# Reading a Nanobody Interface on a RelE/StbE-Family Toxin

The target is a bacterial mRNA interferase toxin of the RelE/StbE family, the toxic half of a type II toxin-antitoxin pair. The binder is a nanobody, numbered sequentially along the chain shown. Structures and outcomes alike are computed: each effect is read from a structure prediction model's interface score, and no experiment has confirmed any of them.

Target sequence: MSYQYKPTKKFWAQFRALPAAQQASTRAKLRIFKVDPFDQRLRTHKIHHLSAIFKRTVHAVVIEGDLRAAFFIEGDTVVSFAIGTHDIYKR

Starting nanobody: QVQLVESGGGLVQAGGSLRLSCAASGITFSTYNMAWYRQDPGKQRALVARIFPSGGTIYDDSVKGRFTISRDNAKNTVHLQMNSLKPEDTAVYYCNAGSLLRSVRYWGQGTQVTVSS

Folding the sequences together gives this model.
Amino acid sequence: MSYQYKPTKKFWAQFRALPAAQQASTRAKLRIFKVDPFDQRLRTHKIHHLSAIFKRTVHAVVIEGDLRAAFFIEGDTVVSFAIGTHDIYKR
Amino acid sequence: QVQLVESGGGLVQAGGSLRLSCAASGITFSTYNMAWYRQDPGKQRALVARIFPSGGTIYDDSVKGRFTISRDNAKNTVHLQMNSLKPEDTAVYYCNAGSLLRSVRYWGQGTQVTVSS
């Protein structure tokens, strides 16, 4: 079809559980992310462990401090599936 | 208004190369992701390659290693270098500009690529 962003239910649940300040920071980074998920300000990097598990390239973007969001791109769809501190690196 | 104008299509023998170009006007080019799609008769347009403002890229698996997408933000152009062409690559190719932030998508008129055996 065309390029789209489809965050998962898990991502939204985790986002809603964040403190309000972290939600605001996440929204600010999502504006950058929607333009370019590889923008240097996002410090996007591959998560090698999850990439091997999912058998697809899994990336993290830095929201602030140790808060990260994980995503992959499948065809024409960008899927963010987790947000959090240390837990996004766990299966 | 917004225009995306493709060029560089044509007839080529299998194993040959073509370079598609797309000139964009009426947008702030450096802030759009740019893409090439292909369309077969009776089917929806399918992504071939996408390039983000940072230079990050996505390729369909069928073209990895053969096609290279690139962009020139100073000239407002995006290109698709198509090498090792196969008859299966025959299609109409469309330039696409998109922004999820702006909730917009723009399409060119398309250019025919025909690969003969």

In the starting model, CDR2 sits over the target loop Asp36-Pro37-Phe38, with Phe52, Pro53 and Ser54 in contact. Arg50, also in CDR2, lies against the target's Tyr3 and forms a salt bridge with its Asp76. CDR3 runs along the target's first residues and a nearby helix: Leu100 touches Tyr3, Gln4, Tyr5 and Lys34, Leu101 touches Val35, and Arg105 reaches Ser2 and Tyr3. Asn33 of CDR1 also meets Tyr3, while the framework residues Tyr37 and Leu47 cover Asp76 and Gly75.

This design is the first reference. Each mutant is compared with the reference of the moment and replaces it only if it is superior.

## CDR3 on the N-terminal strand, CDR2 on the Asp36 loop

Problem: What happens when two CDR3 side chains are trimmed together, L101A and R105L? Leu101 rests on the target's Val35. Arg105 hydrogen-bonds to Ser2 and to the backbone of Tyr3.

Solution: The double mutant is inferior by the score, so the reference stays. Ala101 only grazes Lys34 and Val35, and Leu105 keeps contact with Ser2 but has no hydrogen bond. Leucine cannot replace arginine's polar contacts, which may contribute, though the two changes cannot be separated here.

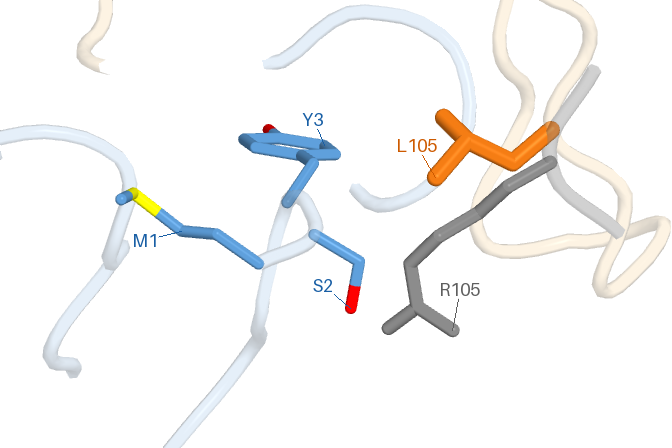
Close-up of R105L with the target's Met1, Ser2 and Tyr3; the old side chain is gray, the new one orange and the target's residues blue. In every panel, a dashed line is a polar contact in that particular model; the text follows the consensus of the predictions, so the two can differ.

Problem: Can a larger aromatic ring serve at position 52 of CDR2? The change is F52W. Phe52 lies against the target's Tyr3, Asp36, Pro37 and Phe38.

Solution: F52W is predicted to be beneficial and becomes the reference. Trp52 keeps all four contacts, adds Ile73 and hydrogen-bonds to Tyr3. The likely reason is that tryptophan offers both a broader surface and a polar group that phenylalanine lacks.

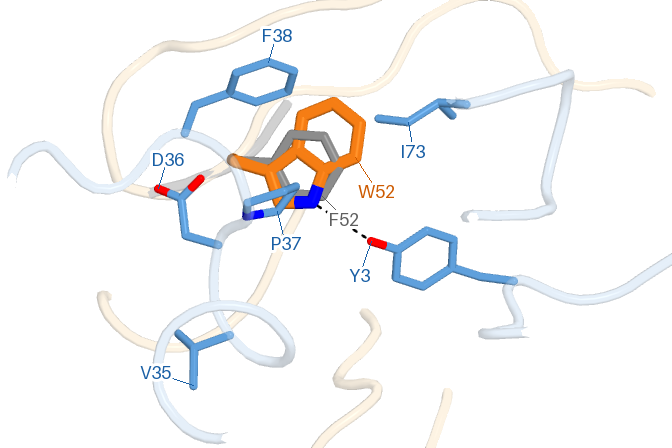
Close-up of F52W with the target's Tyr3, Val35, Asp36, Pro37, Phe38 and Ile73.

Problem: How does the interface respond to P53L in CDR2 combined with L100V in CDR3? Pro53 sits against the target's Asp36, and Leu100 spans Tyr3, Gln4, Tyr5 and Lys34.

Solution: By the score this mutant is far inferior, and the reference is unchanged. Leu53 makes a backbone hydrogen bond to Asp36, and Arg105 gains one to the backbone of Met1, but Val100 touches only Tyr3. Valine's smaller side chain may cover less of the strand, yet the pair alone does not show which change does the harm.

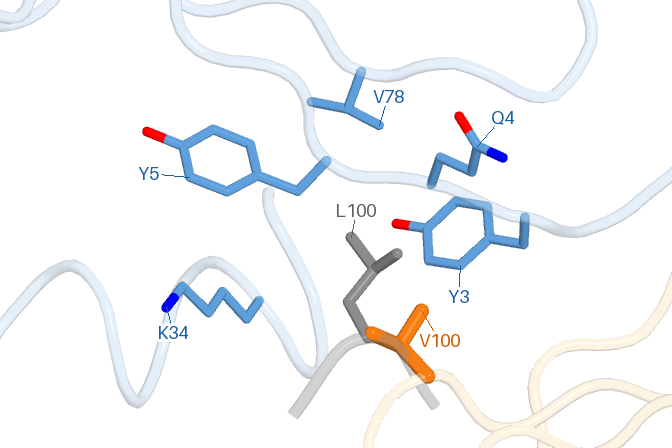
Close-up of L100V with the target's Tyr3, Gln4, Tyr5, Lys34 and Val78.

Problem: What does P53L do by itself? Pro53 again starts in contact with the target's Asp36.

Solution: Alone, P53L is predicted to be strongly deleterious, and it is not kept. Several contacts appear: a backbone hydrogen bond from Leu53 to Asp36, hydrogen bonds from Asn33 to Tyr3 and from Arg105 to the backbone of Met1, and packing of Leu100 on Val78. Trp52, however, loses its packing against Tyr3. The bulkier leucine may disturb its neighbor, though the contacts do not fully explain so large a drop.

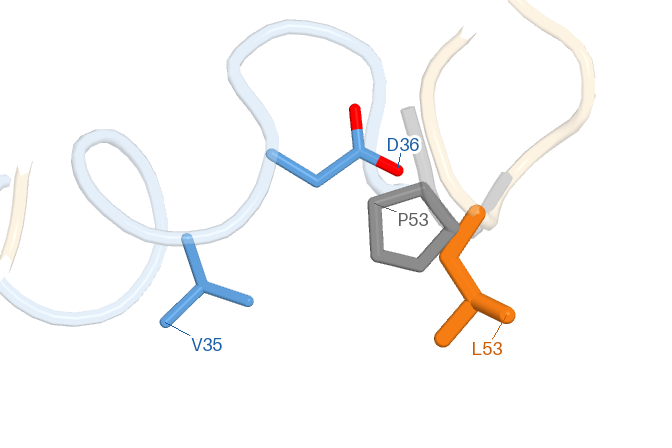
Close-up of P53L with the target's Val35 and Asp36.

## The Ser2 edge, the Asp76 corner and the CDR1 rim

Problem: Does reversing the charge at position 105 of CDR3 suit the target's first residues? The change is R105E. In the current reference, Arg105 only packs against Ser2.

Solution: R105E is superior by the score and is carried forward. Glu105 touches Met1 and Ser2 and hydrogen-bonds to both the side chain and the backbone of Ser2. A shorter, acidic side chain appears to fit this polar edge better than the long, basic one.

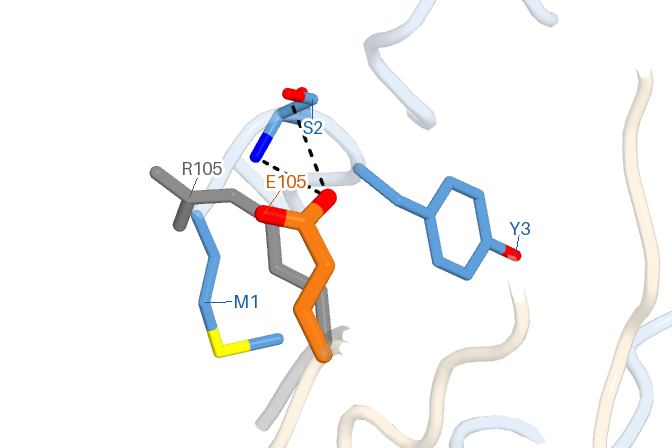
Close-up of R105E with the target's Met1, Ser2 and Tyr3.

Problem: Can an aromatic side chain take the place of Arg50 in CDR2? The change is R50Y. Arg50 lies on the target's Tyr3 and pairs with Asp76 in a salt bridge.

Solution: The prediction is strongly deleterious, so Arg50 remains. The model does not settle on a reliable placement for this mutant, and its new contacts cannot be read. Tyrosine lacks the positive charge that favors a place beside Asp76, which is a plausible part of the loss.

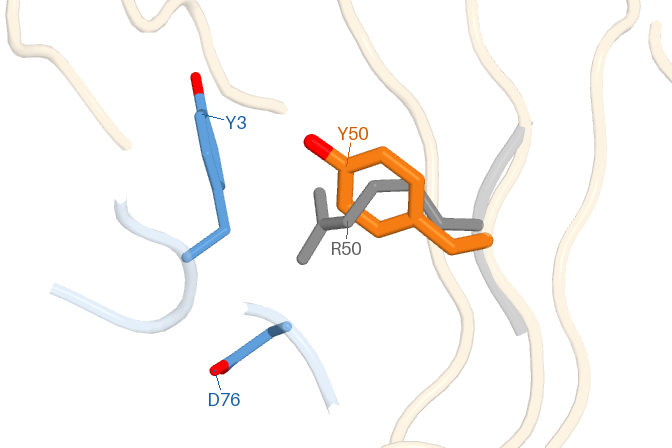
Close-up of R50Y with the target's Tyr3 and Asp76.

Problem: Does the hydroxyl of Tyr32 in CDR1 matter? Y32F removes it. Tyr32 has no lasting contact with the target.

Solution: Y32F is predicted to be neutral, and the reference keeps Tyr32. Phe32 also stays clear of the target, so losing one polar group there probably costs the interface little.

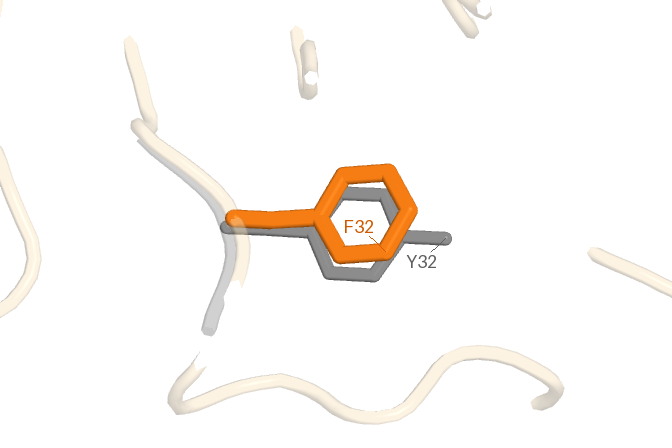
Close-up of Y32F, with no target residue close enough to be drawn.

Problem: Will position 53 of CDR2 accept a large aromatic residue? The change is P53W, at the spot where Pro53 meets the target's Asp36.

Solution: P53W is far inferior by the score and is set aside. No dependable pose emerges, so its contacts stay unknown. Tryptophan is much larger than proline, and crowding beside the loop is a reasonable suspicion.

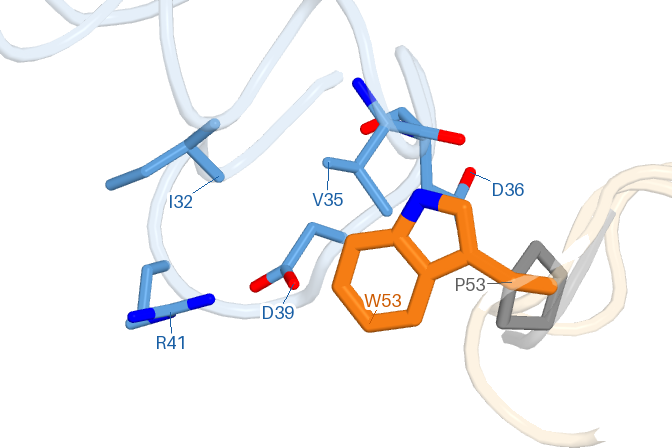
Close-up of P53W, laid onto the earlier design's pose, with the target's Ile32, Val35, Asp36, Asp39 and Arg41.

Problem: What if the charged Arg102 of CDR3 becomes greasy, as in R102L? Arg102 makes no stable contact with the target.

Solution: This change is predicted to be neutral, leaving the reference as it is. Leu102 makes no stable contact either, although neighboring Leu101 now also packs against Lys34. A side chain that points away from the target would be expected to have little effect.

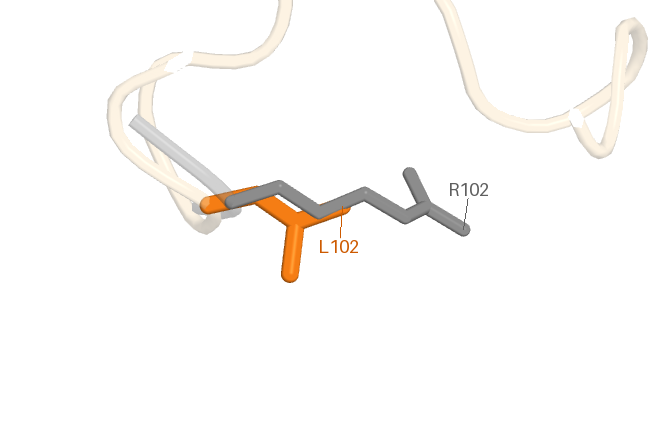
Close-up of R102L, with no target residue close enough to be drawn.

## Where CDR1 and CDR3 meet Tyr3 and Lys34

Problem: What follows from two polar swaps, N33S in CDR1 and S99N in CDR3? Asn33 packs against the target's Tyr3, while Ser99 just brushes Met1.

Solution: Together they are predicted to be beneficial, and both enter the reference. Ser33 now only skims Tyr3, and Asn99 lightly touches Met1, Lys34 and Val35. Elsewhere, Leu100 forms a backbone-to-backbone hydrogen bond with Lys34, and Glu105 trades its bond to the Ser2 side chain for one to the backbone of Tyr3. Leu47 shifts from Gly75 to Asp76, and Arg50 loses its salt bridge. The new backbone pairing may help, but the contacts are mixed and neither change can claim the gain.

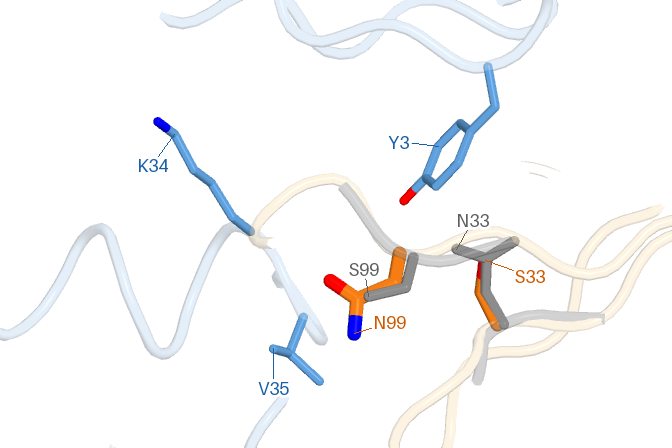
Close-up of S99N and N33S with the target's Tyr3, Lys34 and Val35.

Problem: Can position 52 shrink while position 99 grows, through W52T and N99Q? Trp52 covers the target's Tyr3, Asp36, Pro37, Phe38 and Ile73 and hydrogen-bonds to Tyr3. Asn99 makes only light contacts.

Solution: The mutant is far inferior by the score, and both changes are dropped. Thr52 hydrogen-bonds to Asp36 but reaches only Asp36 and Phe38, while Gln99 brushes Tyr3. Ser33 gains contact with Tyr3 and Arg50 regains its salt bridge, yet the Leu100-Lys34 backbone bond disappears, as do Leu101's contact with Arg31 and Glu105's bond to the Tyr3 backbone. Losing a broad aromatic surface is a likely factor, though the changes came together.

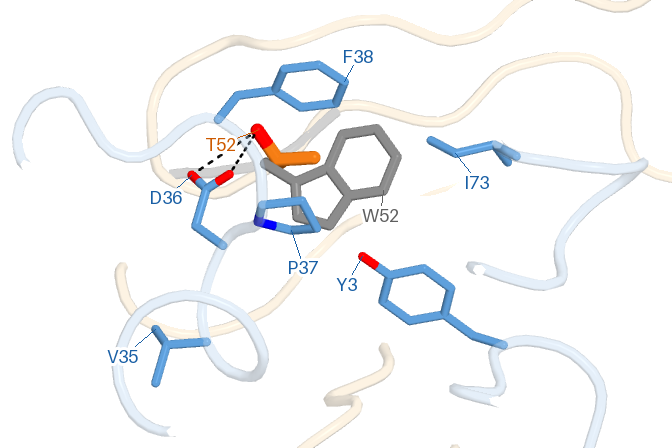
Close-up of W52T with the target's Tyr3, Val35, Asp36, Pro37, Phe38 and Ile73.

Problem: Is another pair of aromatics acceptable, W52Y with L100F? Trp52 has the broad contacts just described. Leu100 touches Tyr3, Gln4, Tyr5 and Lys34 and shares the backbone bond with Lys34.

Solution: A strongly deleterious effect is predicted, and the reference stands. Tyr52 keeps Asp36, Pro37 and Phe38 but loses Tyr3 and Ile73; Phe100 keeps only Tyr3 and Lys34, without the backbone bond. The Arg50 salt bridge returns here too, so it does not rescue the design. Tyrosine's smaller ring may cover less of the target, but the blame cannot be divided.

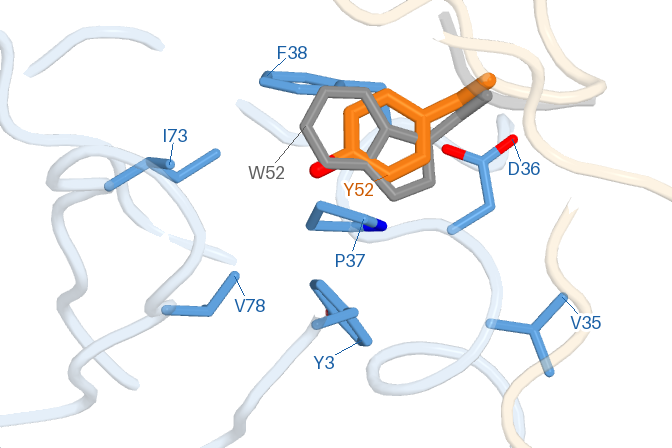
Close-up of W52Y with the target's Tyr3, Val35, Asp36, Pro37, Phe38, Ile73 and Val78.

## The outer contacts and the Arg50 pocket

Problem: Could a bigger residue at the CDR1 edge, T31Y, gain a foothold? Thr31 merely grazes the target's Val35.

Solution: T31Y is predicted to be neutral and is not adopted. Tyr31 also just grazes Val35, so the added size seems to find no new surface.

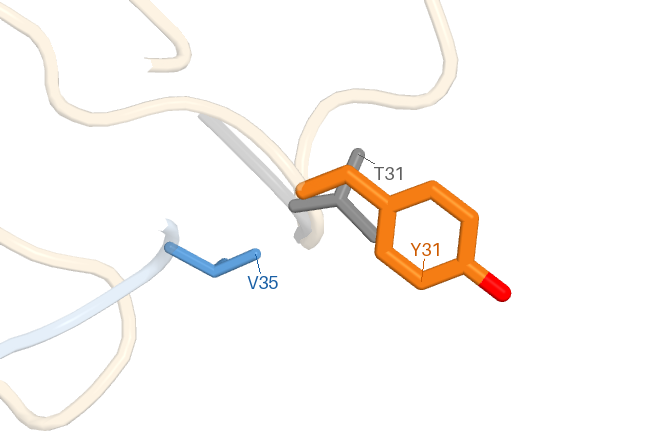
Close-up of T31Y with the target's Val35.

Problem: What if Arg50 becomes acidic, as in R50D? In the present reference, Arg50 packs against the target's Tyr3 without the salt bridge to Asp76.

Solution: R50D is far inferior by the score, and Arg50 stays. The model gives no trustworthy pose, so no new contacts can be described. A negative charge near the target's Asp76 would be expected to repel it.

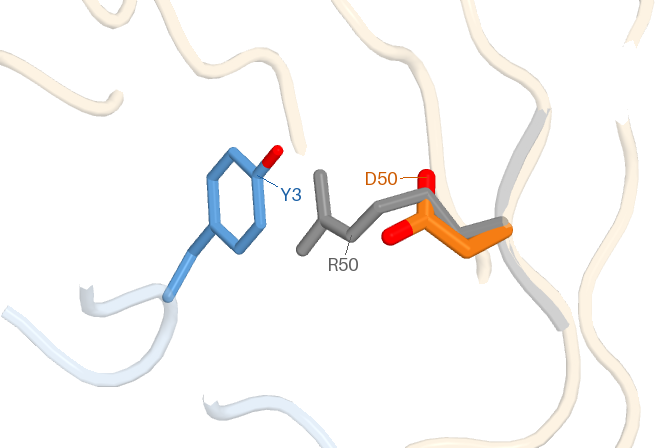
Close-up of R50D, laid onto the earlier design's pose, with the target's Tyr3.

Problem: Does CDR3 tolerate L101F together with S103G? Leu101 packs against the target's Arg31, Lys34 and Val35; Ser103 slightly touches Met1.

Solution: The pair is predicted to be neutral, and the reference does not change. Phe101 holds Arg31 and Lys34 but not Val35, and Gly103 still skims Met1. One large hydrophobic side chain appears able to stand in for another.

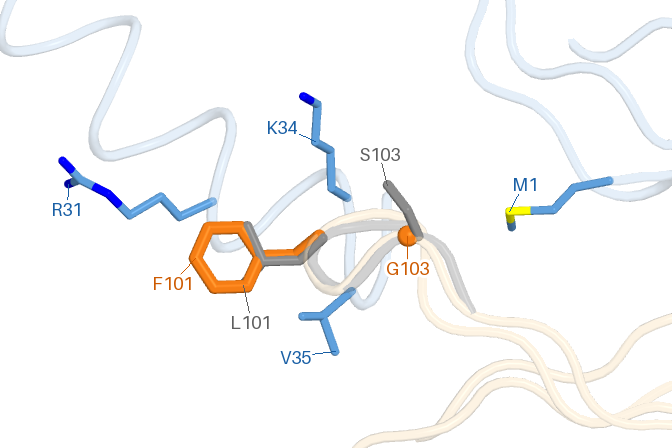
Close-up of L101F and S103G with the target's Met1, Arg31, Lys34 and Val35.

Problem: Is an even larger ring useful there, as in L101W? Leu101 starts from the same three contacts.

Solution: Neither superior nor inferior by the score, L101W leaves the reference in place. Trp101 rests on Arg31 and Lys34 and gives up Val35. Its extra size brings no additional contact, which may be why nothing is gained.

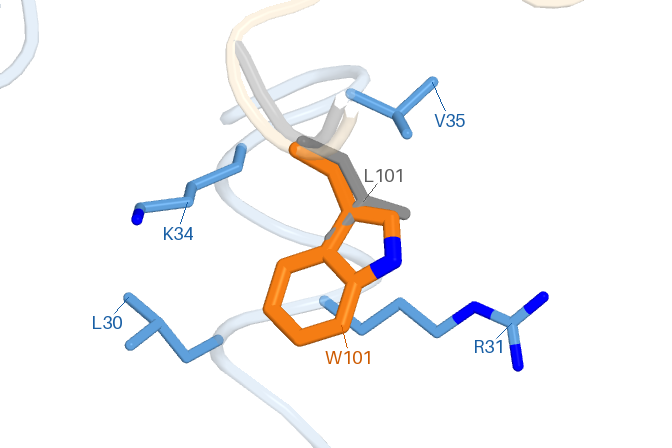
Close-up of L101W with the target's Leu30, Arg31, Lys34 and Val35.

Problem: Must position 58 of CDR2 be purely hydrophobic? I58H tests a more polar ring where Ile58 packs against the target's Ile73.

Solution: The change is predicted to be neutral, and Ile58 remains. His58 keeps the Ile73 contact, and Leu47 additionally touches Gly75. Histidine's ring probably supplies enough surface to stand in for isoleucine.

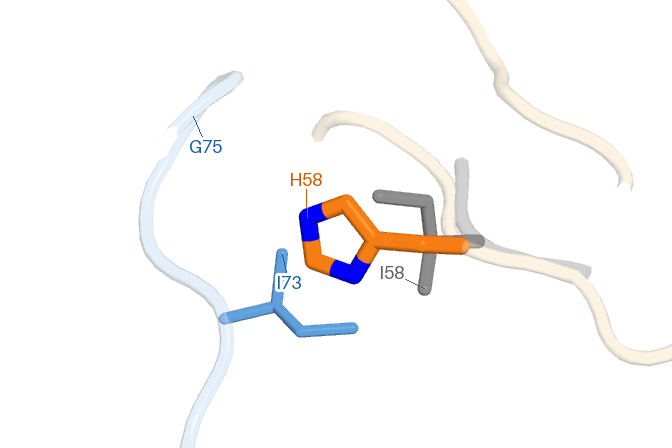
Close-up of I58H with the target's Ile73 and Gly75.

## The whole interface and what it asks for

The best design is the reference carrying F52W, R105E, N33S and S99N, and it is predicted to be far superior to the start.

Best nanobody: QVQLVESGGGLVQAGGSLRLSCAASGITFSTYSMAWYRQDPGKQRALVARIWPSGGTIYDDSVKGRFTISRDNAKNTVHLQMNSLKPEDTAVYYCNAGNLLRSVEYWGQGTQVTVSS

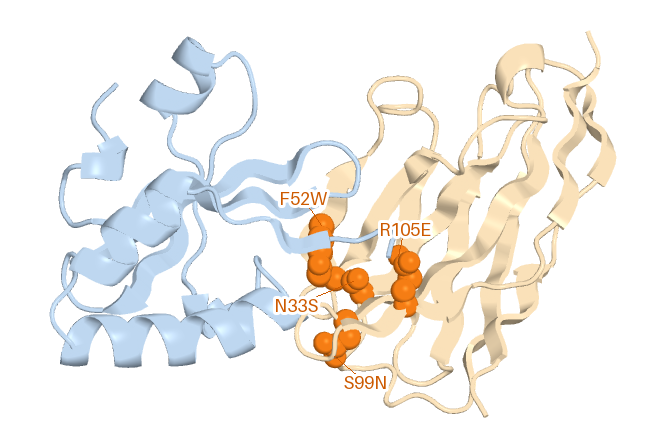
The whole final complex, with the target pale blue, the binder pale orange and the side chains that differ from the start shown as orange spheres.

The predictions favor a broad aromatic anchor at position 52, lying across the target's Tyr3, the Asp36-Phe38 loop and Ile73. Tryptophan surpasses phenylalanine there; threonine and tyrosine accompany large losses, but each was tested alongside another change. Beside it, position 53 favors compact proline over leucine or tryptophan, and Ser54 supplies hydrogen bonds to the loop.

Position 50 favors arginine over tyrosine or aspartate. Its salt bridge with Asp76 is not essential, since the best model lacks it, but an acidic residue there is best avoided.

Along the target's first residues, position 105 favors glutamate, which can hydrogen-bond around Ser2 and Tyr3. Leucine at 100 bridges Tyr3, Gln4, Tyr5 and Lys34; valine and phenylalanine appear only in losing pairs, so their own effects remain open. Position 101 accepts leucine or tryptophan, and probably phenylalanine, while alanine is doubtful because it was tested only in a pair. Serine at 33 and asparagine at 99 are favored as a pair.

Positions 31, 32 and 102 offer little leverage in the changes tried, and position 58 accepts isoleucine or histidine. The predictions therefore favor protecting the Trp52-Pro53 surface, Arg50 and the CDR3 contacts before adjusting the rim.